Nanobody variants against a thiol:disulfide interchange protein

The target was a thiol:disulfide interchange protein, a type of enzyme that helps other proteins form disulfide bonds. Its site was a patch of helices and loops in which aromatic, methionine and proline side chains lay around a Cys-Pro-His-Cys motif.

Target sequence: MSQSTRFIQTTLMALAGLGLSTLASAATLVEGQHYEVLPERVETRVADDQIEVTEAFWYGCPHCYNLQSSVEAWYETLGEDVSIVHLPATMGGDWNTHAAVFYAAEELGIREEAHADIFDAIHQNGQQLTDPDSIAAFFSGYGVSEDDARQALNAFSVKSRVNQAHARMRAMRLMGVPALVVDGRYLVTPSSAGSLDNMPQIADALVERVRQEREE

Starting nanobody: QVQLQESGGGLVQPGSSLRLSCAASGFTFSDYAMHWVRQAPGKGPEWVSSISGNGGKTNYATSVKGRFSISRDNPSKTLYLQMNSLRPEDSAVYYCARELGPNGDGSGFTVDYRGQGTQVTVSS

Predicted structure:
């Protein structure tokens, strides 16, 4: 929307048109073309009255980085009935180190502030963030000591959460990132959605499907 | 339609070698970096190796470096994994996977398609 969308909506008599466009988008979803259904639903980690949207990502992933602005903008449009769960992918080596970075940042209370900056450090600033000293120095920019950062990275609780992420990737049959999983059963990938930028639109339509299914 | 089909797995003794193949169809094979990913029973996936579209750049997980060698033959649209000095911990289903988007060099680690896998079992 270049995006005066509110103005465009008004000038186009857009009330009916936008409603029709929304309905048309929902009506065009085809399994195997826009999304896949997991063989078994994975138990969601949110309250029973919430719809889980799982974002599988890796901080080292260029497509995950490129998706961030559009997926975060989409999250801002979601209602209170939707909860976002981040799943740092654990494909071994640097992937698992970055999963520990994610969970250590959560346990230190800095993840929300640091999340976008971790992506930027890797993709814009050429940092690796795979070595404990470099990670601790990076975290110290958010009001935590380097010693506390090292302790969090090595904490049993962080190792346990990385292991749980690994088990969840297995349960969701994930072999790559980025991916969005709606309600533990609808898998959206760049290839199923047709492009990276289409992923939020497809996932949004699936959230609406789950809402309707729960009201039936 | 993108299709990837792995073959060459089997039951072998420790110290043996195996060569896995992956036949690709439905896309311009030489435009895409390719990966090997493995999954042991009760474990999540583990990335093993990647190779650029032209074959000029290869990457390996630390656990296999020096023992495994990735290659490709673009005219035949086939990806290979030569696995030497196999250990019991190498037992897994091995998947070939296509990196997301053309012109990748194997360092993105983002995959958009995979095959059905081939079983490798190394029994002591």
């Amino acid at each position: 929307m270049s995006q005066s969308t509110r103005f465009i909506q008004t000038t186009l008599m857009a009330l009916a048109g936008l409603g029709l466009s929304t309905l048309a988008s929902a009506a065009t979803l085809v399994e195997g073309q826009h999304y896949e259904v997991l063989p078994e639903r994975v138990e969601t980690r949110v309250a029973d009255d919430q719809i889980e949207v799982t974002e599988a990502f890796w901080y080292g992933c260029p497509h995950c980085y490129n998706l961030q602005s559009s997926v975060e903008a989409w999250y801002e449009t979601l209602g209170e009935d939707v909860s976002i769960v981040h799943l740092p992918a654990t494909m071994g080596g640097d992937w698992n180190t970055h999963a520990a970075v994610f969970y250590a940042a959560e346990e230190l209370g800095i993840r929300e502030e640091a999340h976008a900056d971790i992506f930027d450090a890797i993709h814009q600033n050429g940092q690796q963030l795979t070595d404990p000293d470099s990670i601790a120095a990076f975290f110290s920019g958010y009001g935590v000591s380097e010693d506390d950062a090292r302790q969090a990275l090595n904490a049993f609780s962080v190792k346990s959460r990385v292991n749980q992420a690994h088990a969840r990737m297995r349960a969701m049959r994930l072999m790559g990132v980025p991916a969005l999983v709606v309600d533990g059963r609808y898998l959206v990938t760049p290839s199923s959605a047709g492009s990276l930028d289409n992923m939020p639109q497809i996932a949004d339509a699936l959230v609406e499907r789950v809402r309707q299914e729960r009201e039936e | 339609q993108v299709q990837l089909q792995e073959s060459g797995g089997g039951l072998v003794q420790p110290g043996s070698s195996l060569r896995l193949s992956c036949a690709a169809s439905g896309f311009t094979f030489s435009d895409y970096a390719m990966h090997w990913v493995r999954q042991a029973p009760g474990k999540g996936p583990e990335w093993v190796s990647s190779i650029s579209g032209n074959g000029g750049k290869t990457n390996y997980a630390t656990s296999v470096k020096g023992r495994f060698s990735i290659s490709r033959d673009n005219p035949s649209k086939t990806l290979y994994l030569q696995m030497n000095s196999l250990r019991p911990e190498d037992s897994a289903v091995y998947y070939c996977a296509r990196e997301l988007g053309p012109n990748g060099d194997g360092s993105g680690f983002t995959v958009d398609y995979r095959g059905q896998g081939t079983q490798v079992t190394v029994s002591s």

All structures and binding effects described here were predicted by computation, and none was measured. Residues were numbered sequentially along each chain, without an antibody numbering scheme. Each candidate carried one mutation in the binder's CDR3 loop and was compared with the current lead, the best design up to that point.

1. With isoleucine in place of Phe109, the binder's predicted grip on the target tightened. The starting design could not be placed reliably on the target, whereas this candidate settled with Ile109 against the target's Trp95. The compact, beta-branched side chain may have fitted beside the indole ring better than a phenyl group did. The candidate became the current lead.

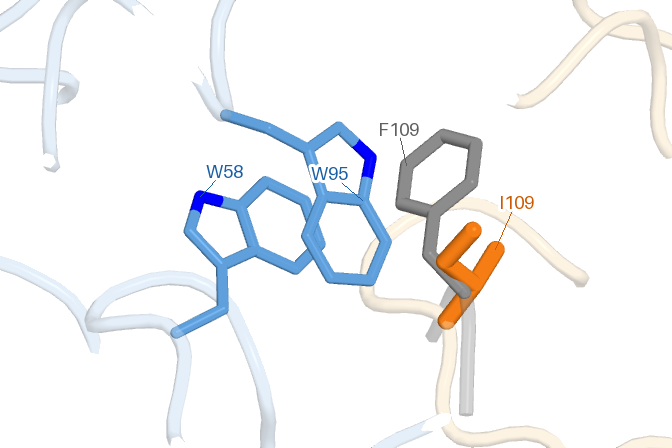
Isoleucine (orange) in place of Phe109 (gray), with target residues Trp58 and Trp95 in blue. The close-ups each come from a single predicted structure, whose polar contacts are dashed; only those that persist from model to model count as bonds in the text.

2. Against the current lead, tyrosine in place of Gly108 was predicted to make a far poorer binder. The glycine had only grazed the target's Trp58, Gly60, Cys61 and Pro62, and with tyrosine no dependable binding arrangement emerged. There was probably too little room for a ring so close to the cysteine motif.

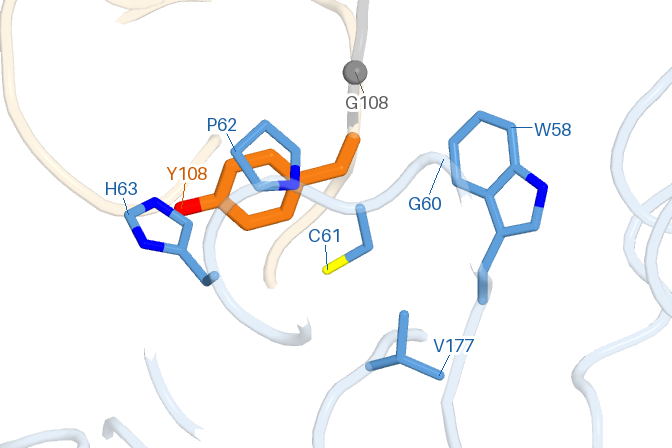
Tyrosine in place of Gly108, laid onto the earlier design's pose, with target residues Trp58, Gly60, Cys61 and Pro62.

3. Bearing leucine in place of Val111, the binder was modelled as binding much less strongly. Val111 had lightly brushed the target loop of Met175, Gly176 and Val177, while the leucine candidate had no clear position on the target. Both residues are hydrophobic, so leucine's extra length or different branching was the likelier cause.

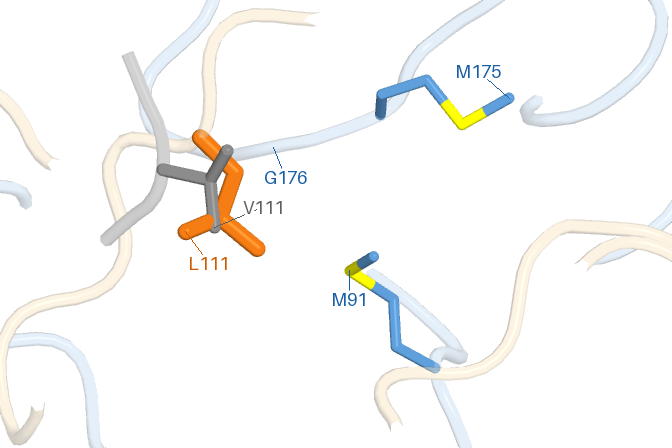
Leucine in place of Val111, with target residues Met91, Met175 and Gly176.

4. The expected effect of valine in place of Gly108 was much weaker binding. Glycine's faint contact with the target's Trp58 and Gly60 to Pro62 gave way to an uncertain complex. Since valine fared badly as tyrosine had, the position may have needed glycine's lack of a side chain, or the backbone angles that this allows.

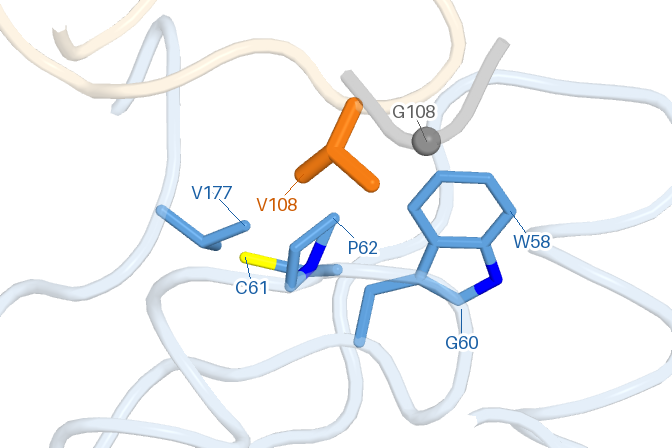
Valine in place of Gly108, laid onto the earlier design's pose, with target residues Trp58, Gly60, Cys61, Pro62 and Val177.

5. The candidate with arginine in place of Ile109 bound far worse, according to the prediction. Isoleucine had rested on the target's Trp95, but with arginine the binder could not be placed with confidence. Although arginine can stack on tryptophan, its long, charged side chain was presumably a poor substitute for a compact nonpolar one here.

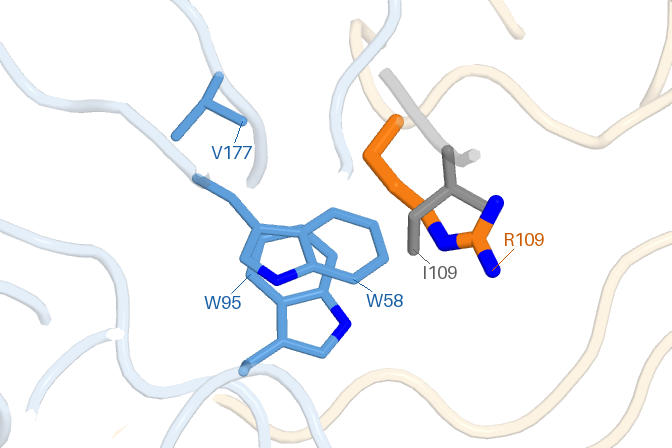
Arginine in place of Ile109, with target residues Trp58, Trp95 and Val177.

6. With tyrosine in place of Thr110, the computed grip loosened sharply. Threonine had nestled among the target's His63, Val177 and Pro178, and the tyrosine candidate found no definite orientation. A large phenol ring probably could not fit where the small threonine had sat between a target helix and loop.

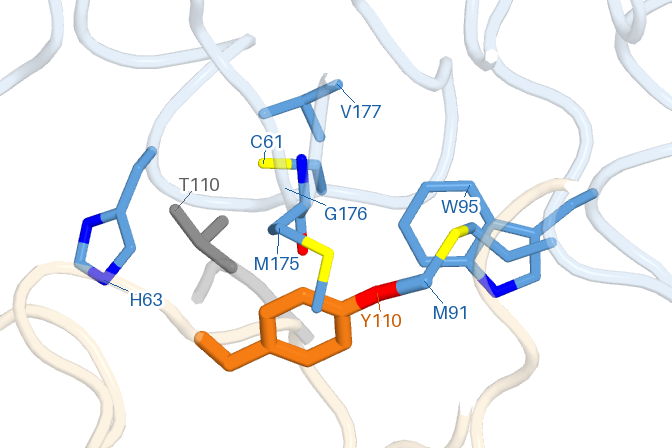
Tyrosine in place of Thr110, with target residues including Cys61, His63, Gly176 and Val177.

7. Relative to the current lead, asparagine in place of Asp112 was predicted to leave a much poorer binder. Asp112 had hydrogen-bonded through its backbone to the target's Ser191, and the mutation left no trustworthy complex. That contact did not explain the result, because asparagine offers the same backbone. The lost negative charge may have mattered to the binder's own loop shape.

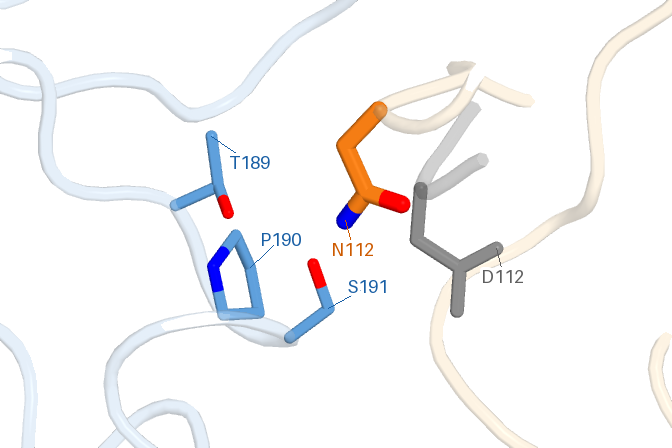
Asparagine in place of Asp112, with target residues Thr189, Pro190 and Ser191.

8. Carrying isoleucine in place of Thr110, the binder was expected to bind much less strongly. Threonine's packing against the target's His63, Val177 and Pro178 gave way to an unresolved binding mode. Isoleucine keeps the beta branch but is larger and has no hydroxyl, which suggested that small size, the hydroxyl or both were important.

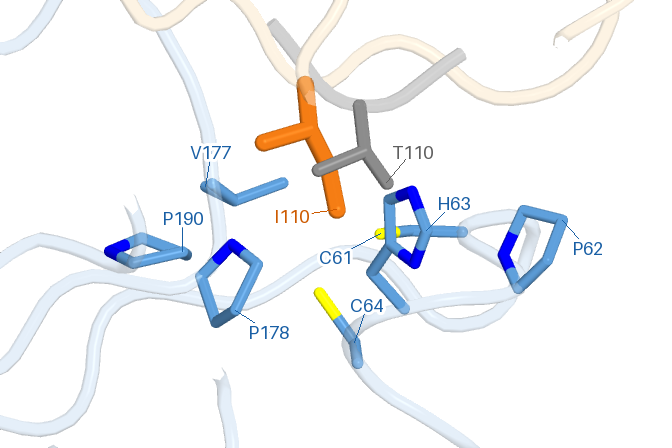
Isoleucine in place of Thr110, with target residues including His63, Val177, Pro178 and Pro190.

9. The predicted effect of tryptophan in place of Ile109 was a large loss of binding. Where isoleucine had lain against the target's Trp95, tryptophan gave no reliable arrangement. Together with the starting phenylalanine, this implied that aromatic bulk suited the position poorly, even opposite an aromatic partner.

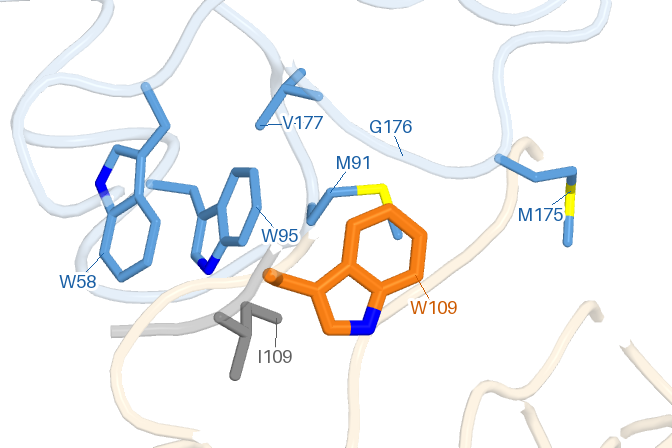
Tryptophan in place of Ile109, with target residues including Trp58, Met91 and Trp95.

10. The candidate with asparagine in place of Leu100 was computed to bind far worse. Leucine had contacted the target's His63, Pro190 and Leu196, with a hydrogen bond from its backbone to His63, whereas the new candidate's placement was uncertain. A polar amide was probably a poor match for this largely nonpolar patch.

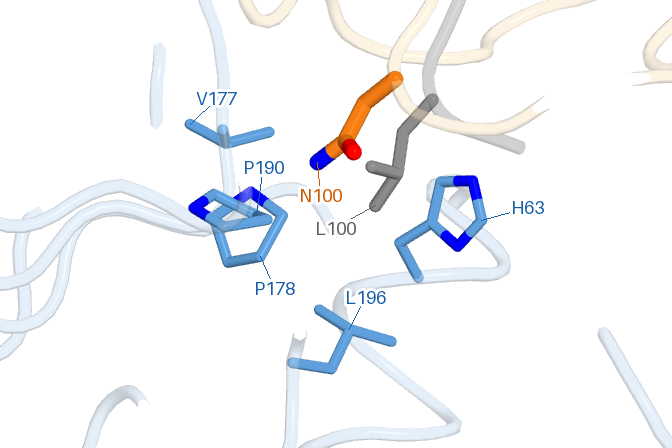
Asparagine in place of Leu100, with target residues including His63, Pro190 and Leu196.

11. With glutamine in place of Val111, the modelled grip slackened greatly. Valine had skimmed the target's Met175, Gly176 and Val177, and glutamine yielded no convincing complex. Polar glutamine and nonpolar leucine are both longer than valine and lack its beta branch, so shape seemed to matter even at this light contact.

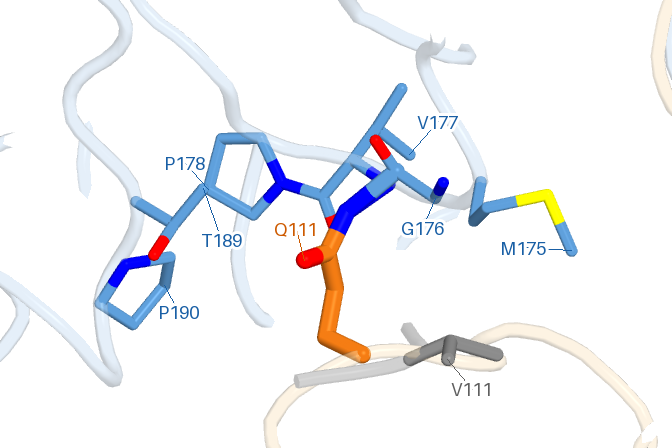
Glutamine in place of Val111, with target residues including Met175, Gly176, Val177 and Pro178.

12. Compared with the current lead, arginine in place of Gly101 was predicted to give a far poorer binder. The glycine had made only glancing contact with the target's His63, and with arginine the binder had no well-defined position. So slight a contact explained little, though crowding, added charge or reduced loop flexibility could have been responsible.

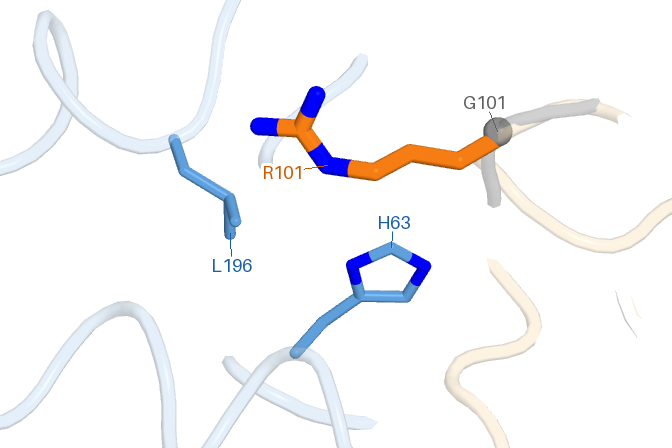
Arginine in place of Gly101, laid onto the earlier design's pose, with target residues His63 and Leu196.

13. Bearing leucine in place of Ile109, the binder was computed to bind much less strongly. Isoleucine had leaned on the target's Trp95, yet its isomer gave no dependable complex. The two differ in where the side chain branches, so hydrophobicity alone was apparently not enough, and isoleucine's particular shape seemed to count.

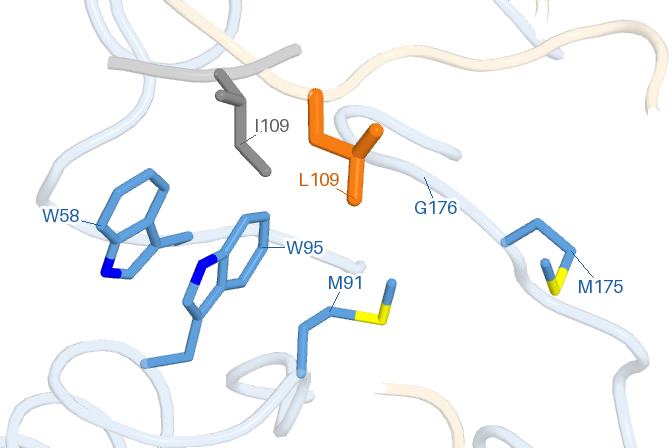
Leucine in place of Ile109, with target residues including Trp58, Met91 and Trp95.

14. The expected effect of phenylalanine in place of Leu100 was much stronger binding. Leucine had packed against the target's His63, Pro190 and Leu196 and made a backbone hydrogen bond to His63, while phenylalanine lay against the target's Pro190 and Ser191. Elsewhere, the binder's Val111 gained packing with the target's Met175, and its Asp112 with the target's Ser191. Aromatic rings often sit well on proline, and this one may have helped seat the neighbouring loop. The candidate, carrying Ile109 and Phe100, became the current lead.

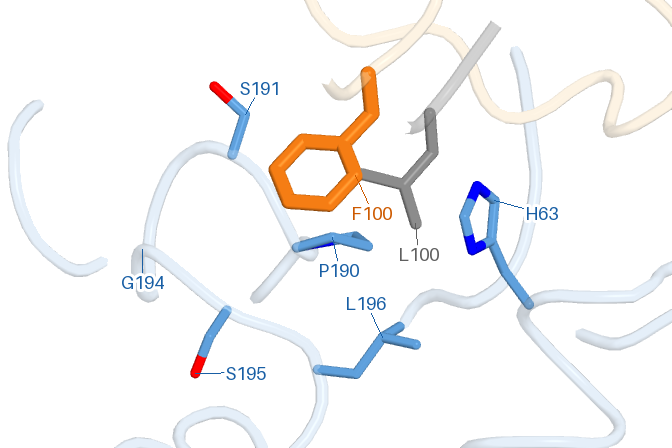
Phenylalanine in place of Leu100, with target residues including His63, Pro190, Ser191 and Leu196.

15. With tyrosine in place of Thr110, this time alongside Phe100, the predicted grip loosened severely. In the current lead, threonine had touched the target's His63, Val177, Pro178 and Pro190 and hydrogen-bonded to the backbone of Val177. Tyrosine again left the complex unresolved, probably because its ring was too large and held its hydroxyl too far out to make that bond.

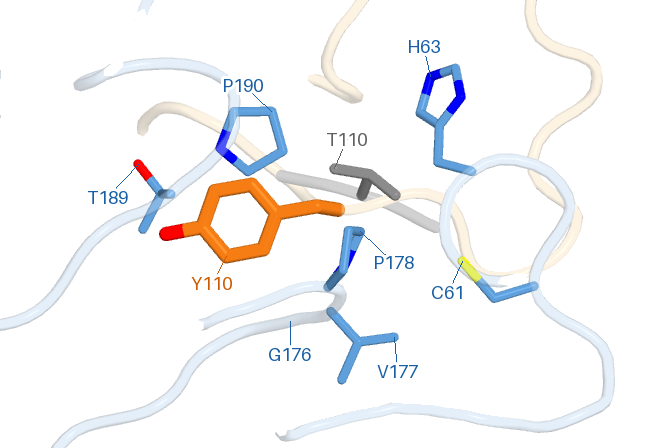
Tyrosine in place of Thr110, with target residues including His63, Val177, Pro178 and Pro190.

16. Against the current lead, aspartate in place of Phe100 was predicted to make a much poorer binder. The phenyl ring had covered the target's Pro190 and Ser191, and with aspartate no reliable placement remained. As with asparagine, nonpolar surface was lost, and burying a charge there would presumably have been costly too.

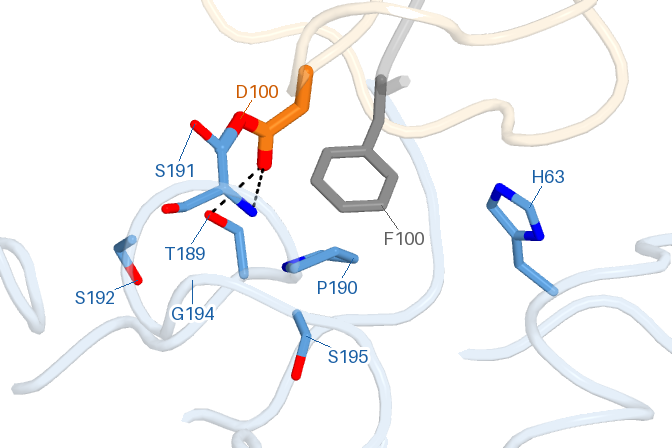
Aspartate in place of Phe100, with target residues including His63, Pro190 and Ser191.

17. Carrying asparagine in place of Tyr113, the binder was modelled as binding more strongly. Tyrosine had only just reached the target's Ser191, and asparagine made no lasting target contact, so contacts at this position did not account for the gain. An indirect effect on the set of CDR3 was possible. The candidate became the current lead, keeping Ile109 and Phe100.

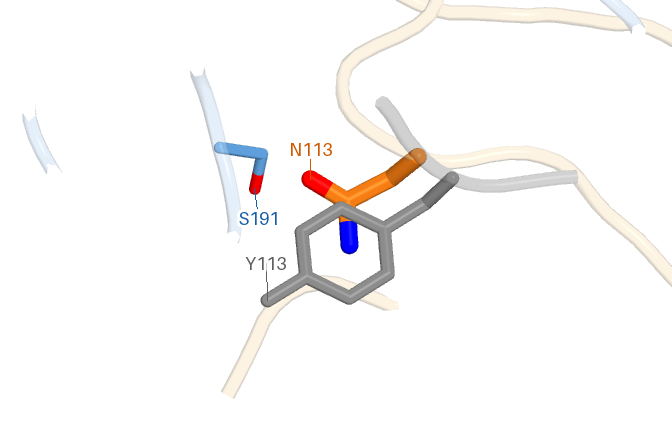
Asparagine in place of Tyr113, with target residue Ser191.

18. The candidate with threonine in place of Phe100 was predicted to bind far worse. In the current lead, Phe100 had packed against the target's His63, Pro190 and Ser191, with a backbone hydrogen bond to His63. Threonine still met His63 and Pro190 but lost both the Ser191 contact and the hydrogen bond. It was probably too small to span the patch, and the mutation was not kept.

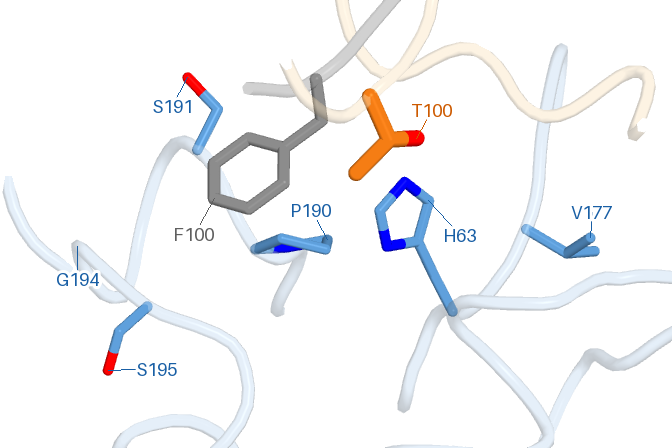
Threonine in place of Phe100, with target residues including His63, Pro190 and Ser191.

The best design overall was candidate 17, with isoleucine in place of Phe109, phenylalanine in place of Leu100 and asparagine in place of Tyr113. It was predicted to bind far better than the starting nanobody, and its interface was modelled with confidence.

Final sequence: QVQLQESGGGLVQPGSSLRLSCAASGFTFSDYAMHWVRQAPGKGPEWVSSISGNGGKTNYATSVKGRFSISRDNPSKTLYLQMNSLRPEDSAVYYCAREFGPNGDGSGITVDNRGQGTQVTVSS

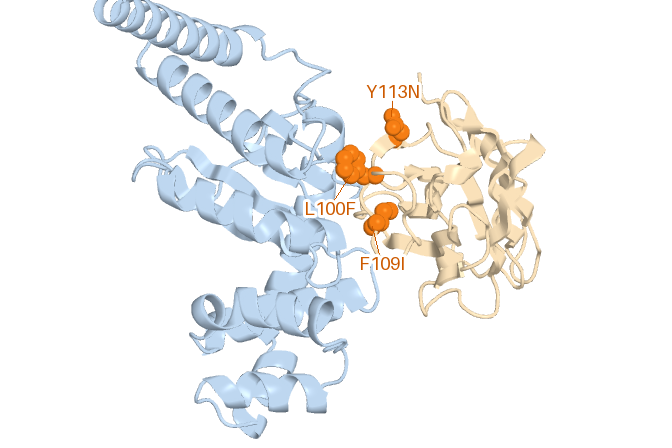
The whole final complex, with the target in pale blue, the binder in pale orange and the side chains that differ from the start as orange spheres.

The predictions favored a binder that met this target with both its framework and CDR3. In the framework, which was not varied, Val37, Pro45, Tyr95 and Arg114 gathered around the target's Met175. The binder's Val37, Pro45 and Trp47 contacted the target's Met91, and Pro45 also reached the target's Met169. Backbone hydrogen bonds ran from the binder's Trp47 to the backbone of the target's Met91, and from its Gly44 to the target's His166.

In CDR3, the predictions favored a large nonpolar side chain at position 100, best of all phenylalanine, over the target's His63, Pro190 and Ser191. They also favored a run of compact, beta-branched residues: Ile109 against the target's Trp95, Thr110 against its His63 and bonded to its Val177 backbone, and Val111 against its Met175 and Gly176. Around these, they preferred glycine at binder positions 101 and 108, aspartate at 112, and asparagine over tyrosine at 113. The changes they weighed against were small polar or charged residues at 100, side chains added to either glycine, and bulkier or differently branched residues at 109 to 111, even one as similar as leucine.